# A nanobody against the helices and loops of CcmA

A tryptophan on a helix, with a glutamate beside it, marks this site on CcmA, the ATP-binding protein of a heme ABC exporter from the Terrabacteria group. All structures and binding effects below came from computer modelling, and none was measured.

Target: MHRLVLQGIGKRYGRLRALQGVEAQVESGEVLVVAGRNGSGKSTLLRIIAGLTRPSSGTVLLYENGRILPPEERRCRIGLVAVDVALYGELSAWENLAFLARVRGRPLSPMEAQQLLASVGLAGREDDLVSTYSSGMRQRLKYACALLHQPPVLLLDEPSANLDAAGAQMVERILAQQRERGLVVLATNDPREVAWGDRVIRLGEESL

Starting nanobody: EVQLVESGGGLVQAGGSLRLSCVASGITIDGRTMAWYRQPPGNERDWVATIGRAATFYADSVKGRFTVSRDNAKNTLYLQMNSLEPEDTATYYCWDRKKNIWGQGTLVTVSS

Predicted structure:
């Protein structure tokens, strides 16, 4: 049982306030949508939750069975899909997964990797160099990388970016599966994706 | 048509070394994802090591002791096994991912 709590999250870049006083919570089985126009701070908020950027003010808390996780343990509970997540172009898709698995301390067999890649629509492409992947194939691989360690917290920045209709259906399937294992925070300005949320916060708008 | 033939198994004392070979026919092994698996007596097959297009990967139980490599000119995959332990006793199998083809296996017995 996991619960993510954002308490007064703010972020400044010099005089620019990218985020101001963001309050939210989401728990296992739920999807939190972070809605707003491009440039409203959606990606910044997900990076703060992921521990990739320090907030200027406020606190991110992750509860696991009632206990607040320290930062190192929190990062181990999170998967992130974002456009700027790096992939190793000189490695195959399978090799990308295997490197990430090794870094996380749980080596991945090629049969396990094959199943994960098939689940994101990359069956038959496991040995191709990622440098030859289309943007849609790279996005699919990012989902495999983010799900590798079965994280209870899944962060999706523009979940359907670079994906066709079949890829969008894959995202819906991944969301349904994630509800069984944990929670989702997704950032989007697509009304169809906003409708996936059990809870919605809107950036760049004043609360009433 | 596609065959993988393992050799090099045998009896060795703990702390010893062996080098297994897997000769492929019907495929060219250059750039292919191939792996070594092992089946201990009375157990399921366990993954040991994989050689991919650009990198190699190992199960935790063999990391630092075993090395997978290939010789494209001989169309042969190798497993160099050092610092062998009794727990390494198993039939070792060569596997090609793309064709999903296994060899017949070679028995390695490590005595204490």

Numbering runs sequentially along each chain, without an antibody numbering scheme. Every swap was made in the nanobody, and each step was built on and compared with the best design so far.

## CDR2 and CDR3 on either side of the tryptophan

Step 1 was F57G, in CDR2, where the phenylalanine lay across the target's W94, E95, A98 and F99. Predicted affinity decreased sharply, and the swap was dropped. The model could not place the variant reliably, probably because glycine left nothing to grip that helix.

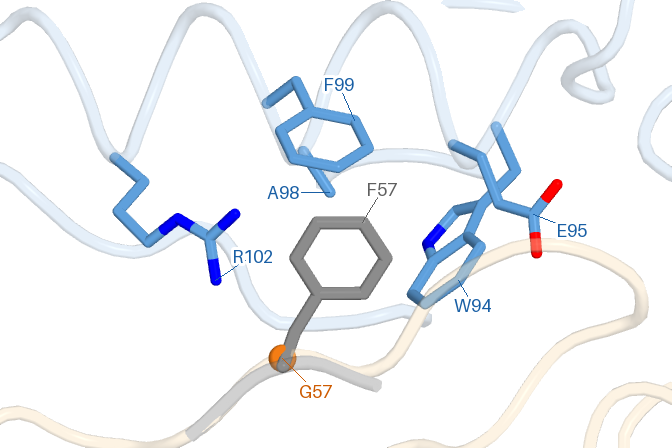
F57G laid onto the earlier pose near target W94, F99 and R102, with the old side chain gray, the new one orange and the target blue. These views use one predicted model apiece and draw its polar contacts as dashes; the text counts only contacts that most of the models share.

Step 2 tried R97S in CDR3. The arginine formed salt bridges with the target's E126 and D127 and a hydrogen bond with its Q114. The swap was predicted to be harmless, but with no gain it was not kept. Serine held only a backbone hydrogen bond to Q114, suggesting that the salt bridges were dispensable or that new contacts elsewhere made up for them.

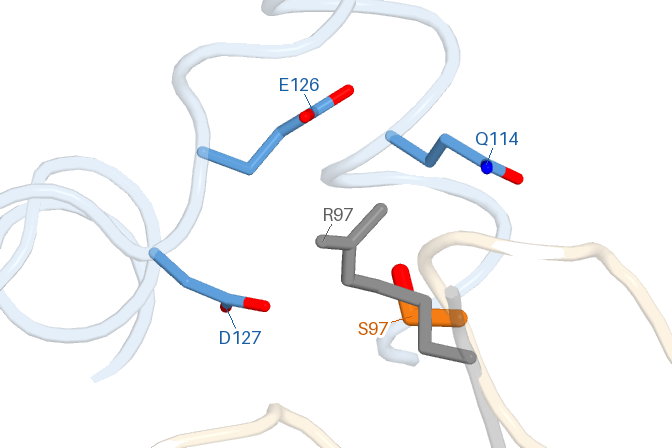
R97S beside target Q114, E126 and D127.

Step 3, G52D, replaced a CDR2 glycine that just grazed the target's W94 and E95. By the model, this variant was far less likely to bind, and it was discarded. No dependable pose emerged. Aspartate may have crowded a tight spot while bringing negative charge close to E95.

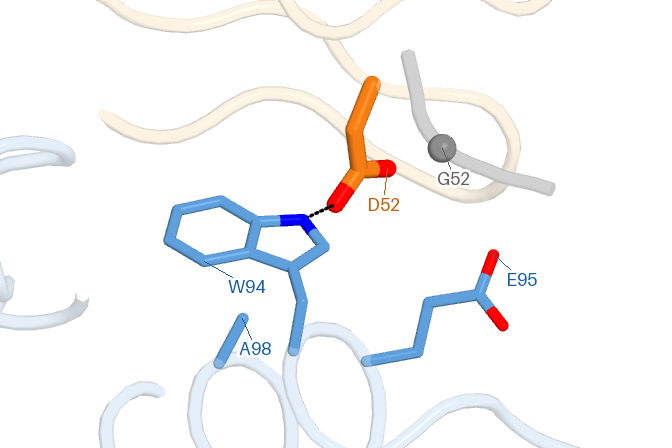
G52D near target W94, E95 and A98.

Step 4 was R97L, again replacing the arginine that engaged the target's Q114, E126 and D127. Predicted affinity increased, and this became the best design so far. Leucine rested against E126 without any salt bridge. Compared with serine it offered more nonpolar surface, and compared with arginine it probably cost less to pull out of water.

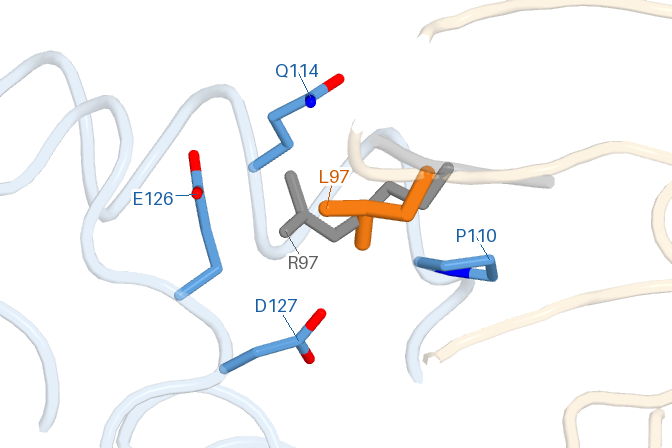
R97L among target P110, Q114, E126 and D127.

## CDR1 and CDR2 facing the target's helices

Step 5 made A35F in CDR1, where alanine brushed the target's P110. This was expected to hurt badly and was not retained. The ring reached the target's W94 and P110, but the nanobody's T33, Y37 and W47 each lost a contact. The extra bulk may have wedged the surfaces apart.

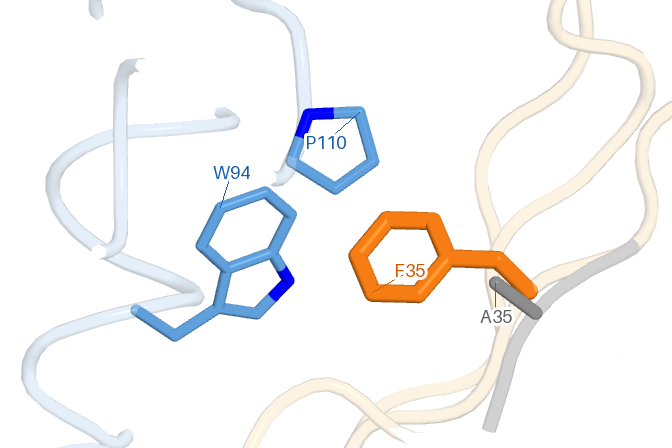
A35F next to target W94 and P110.

In step 6, F57L replaced the phenylalanine, which now touched the target's W94, A98, F99 and R102. The swap was predicted to diminish binding greatly, so phenylalanine stayed. Leucine reached only W94 and A98, apparently too small to cover the same stretch of helix.

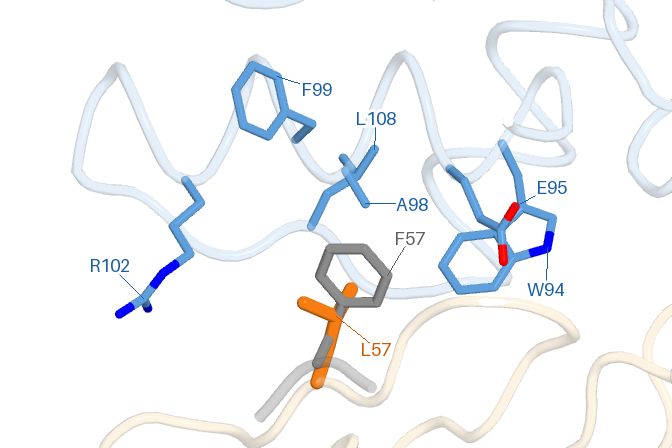
F57L facing target W94, A98, F99 and R102.

Step 7 tested F57I against that same set of phenylalanine contacts. Predicted affinity fell steeply, and isoleucine was rejected. It touched only the target's A98, so hydrophobicity alone seemed unable to replace the ring.

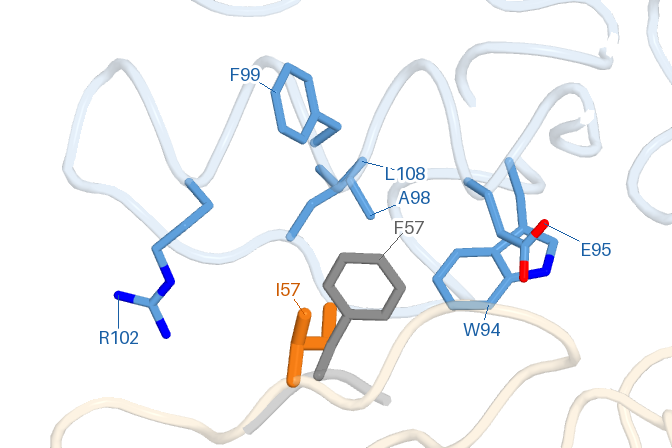
F57I alongside target W94, A98, F99 and R102.

Step 8 reversed a CDR2 charge with R53E. The arginine leaned on the target's L129, and its backbone hydrogen-bonded to the target's E95. The model rated the variant much less likely to bind, and it was set aside. Its pose was uncertain, but repulsion from the target's acidic E95 and D127 is a plausible cause.

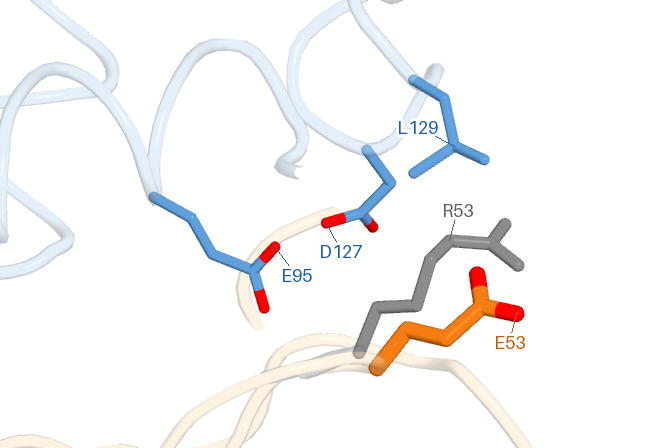
R53E near target E95, D127 and L129.

Step 9, F57D, put an acid in place of the ring that spanned the target's W94, A98, F99 and R102. It was predicted to boost binding and was carried forward alongside L97. Aspartate touched W94 and formed a salt bridge with R102, while the nanobody's Y37 gained a hydrogen bond to the backbone of target M111. Charge pairing probably repaid the loss of the ring, something glycine, leucine and isoleucine could not do.

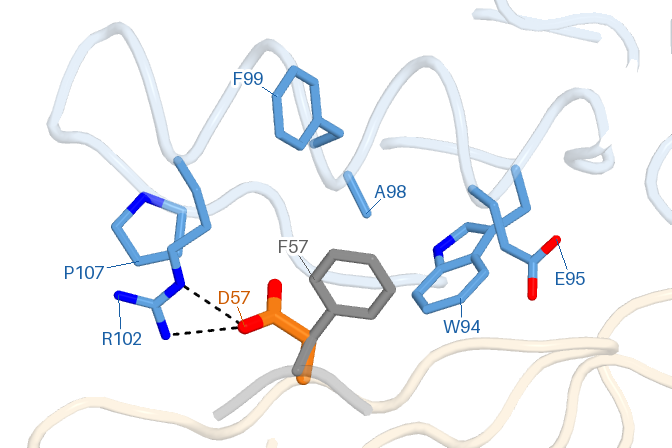
F57D with target W94, A98, F99 and R102.

## CDR3 at the acidic loop

Step 10 combined L97K and K98Q. The leucine contacted the target's P110, Q114 and E126, and the original lysine touched its G124. Together the swaps were predicted to be very harmful, and neither was kept. K97 made salt bridges with E126 and D127 but lost P110, while Q98 found no lasting partner. The nanobody's D57 also loosened against the helix. Neither swap can be blamed alone, though restoring the salt bridges evidently did not rescue the pair.

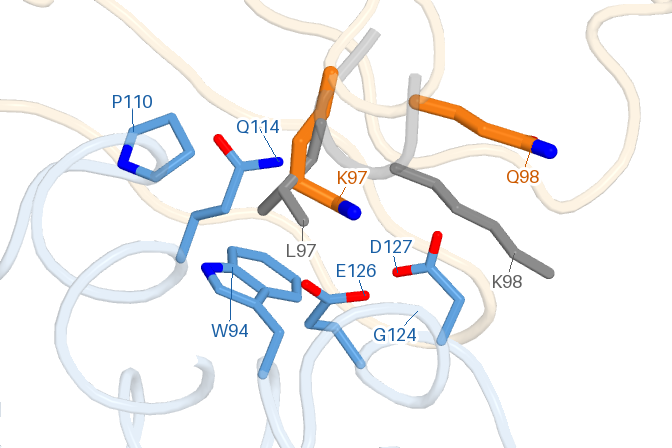
L97K and K98Q near target P110, Q114, G124, E126 and D127.

## The CDR2 tip around the target's E95

Step 11 was A55I. The alanine sat against the target's E95 and hydrogen-bonded to it through the backbone. Predicted affinity hardly moved, so the swap was not adopted here. Isoleucine kept the same contacts, and its added bulk found no new partner.

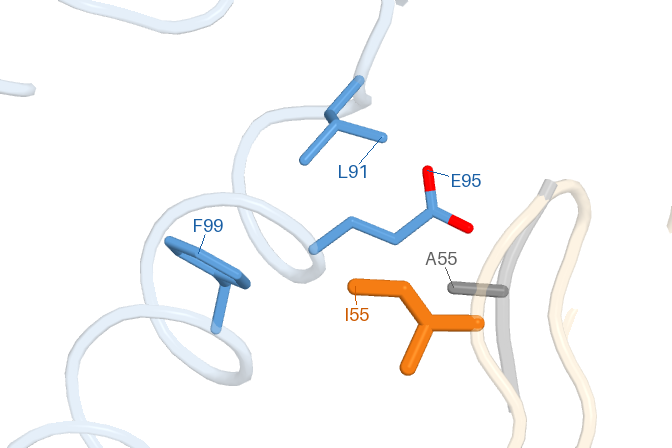
A55I near target L91, E95 and F99.

Step 12, T56A, trimmed a threonine with no consistent target contact. This was expected neither to help nor to hurt, and threonine remained. Alanine also stayed clear of the target, as would fit a side chain outside the interface.

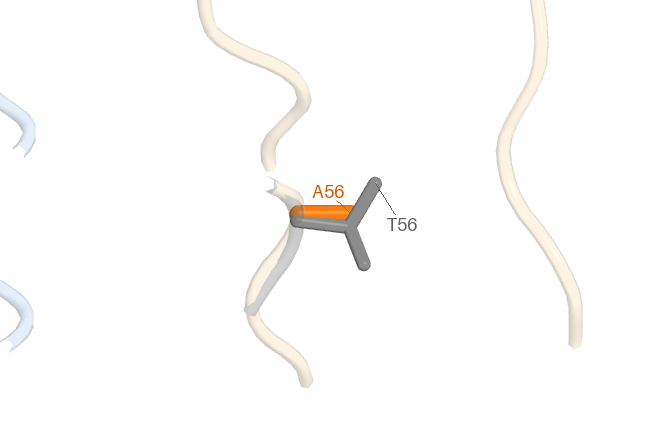
T56A, with no target residue close enough to be drawn.

Step 13 introduced A54V, where alanine's one contact was a backbone hydrogen bond to the target's E95. Binding was predicted to stay about the same, and the design was left unchanged. Valine preserved that bond, which needs no particular side chain, and added nothing.

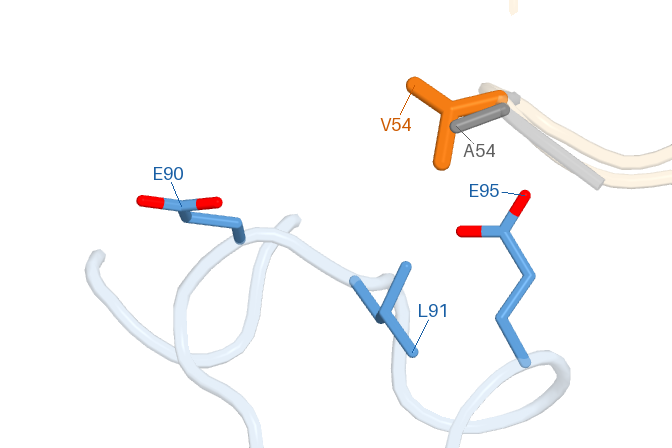
A54V near target E90, L91 and E95.

Step 14 paired A54R with A55I. Both alanines bonded to the target's E95 through their backbones, and A55 also rested on it. The pair was predicted to be helpful and joined the best design so far. R54 hydrogen-bonded to the backbone of target E90 and lay along L91, while I55 nestled against L91, W94 and E95. Both backbone bonds survived. Since A55I alone had been neutral, the gain probably needed the arginine, either by itself or together with isoleucine.

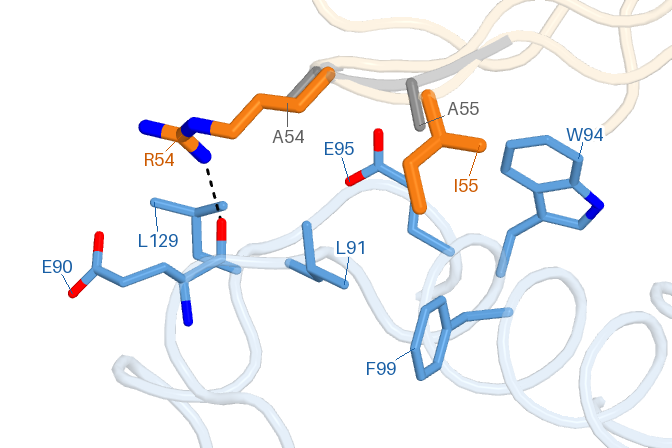
A54R and A55I among target E90, L91, W94 and E95.

Step 15, R54V, left I55 in place and removed the arginine that reached the target's E90, L91 and E95. Predicted affinity decreased, so arginine was retained. Valine still contacted L91 and E95 but lost the hydrogen bond to E90. This pointed to a real contribution from arginine's long, polar side chain, perhaps helped by its positive charge in acidic surroundings.

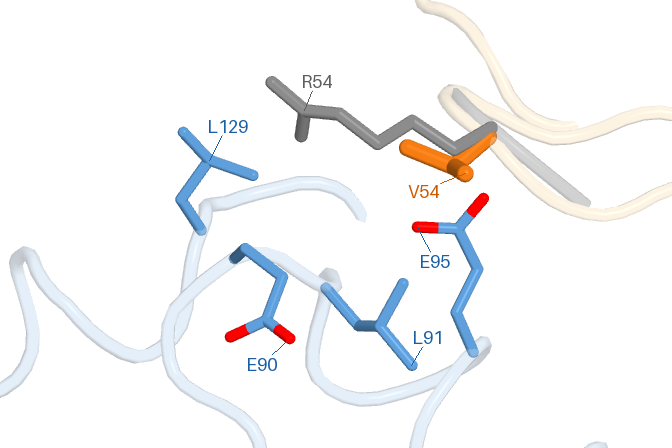
R54V beside target E90, L91 and E95.

## CDR1 and CDR2 between the target's P110 and D127

Step 16 made A35H and R53T together. The alanine skimmed the target's P110, while the arginine contacted its E95, its L129 and the backbone of its D127. The combination was expected to hurt severely and was discarded. H35 pressed against P110, T53 kept only the backbone bond to E95, and the nanobody's T33 and T50 lost contacts. Crowding at 35 and lost reach at 53 would both fit earlier steps, but their effects could not be separated.

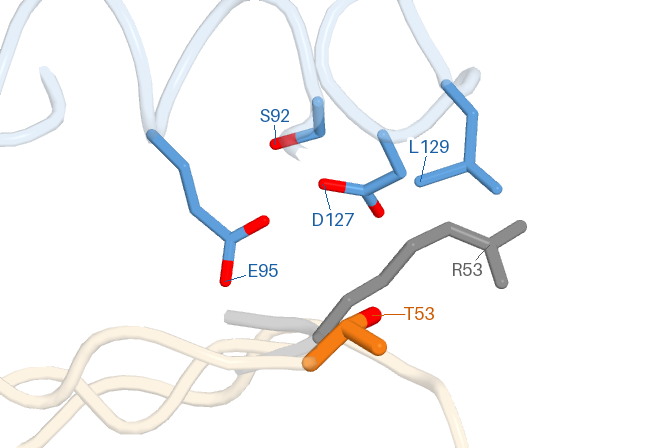
R53T near target S92, E95, D127 and L129.

## The whole interface

The best design overall came from step 14 and carried A54R, A55I, F57D and R97L. It was predicted to bind far better than the starting nanobody, with a confidently modelled interface.

Final nanobody: EVQLVESGGGLVQAGGSLRLSCVASGITIDGRTMAWYRQPPGNERDWVATIGRRITDYADSVKGRFTVSRDNAKNTLYLQMNSLEPEDTATYYCWDLKKNIWGQGTLVTVSS

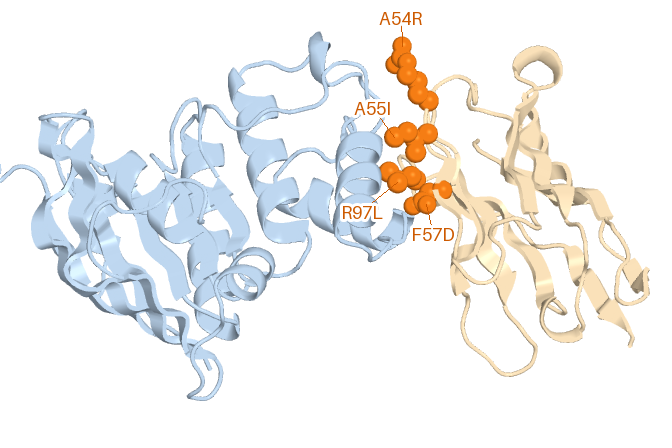
The final complex, with the target pale blue, the nanobody pale orange and the changed side chains as orange spheres.

The predictions favored a binder that covered the target's W94, P110 and M111. The nanobody's T33, Y37, W47, T50, W95 and W102 supplied much of that cover, although none was itself varied. At nanobody position 97, leucine was preferred over arginine or serine, despite the acids nearby.

In CDR2, the model favored backbone hydrogen bonds from positions 53 to 55 to the target's E95, with arginine at 53 reaching toward target D127 and arginine at 54 toward target E90. Isoleucine fitted at 55 alongside R54, and position 56 tolerated trimming. Position 57 did best with aspartate paired to the target's R102, followed by a broad phenylalanine ring.

The predictions argued against bulk at nanobody position 35, acids at 52 or 53, and glycine or aliphatic side chains at 57. They also gave no reason to pursue salt bridges from position 97 at the cost of its nonpolar contacts.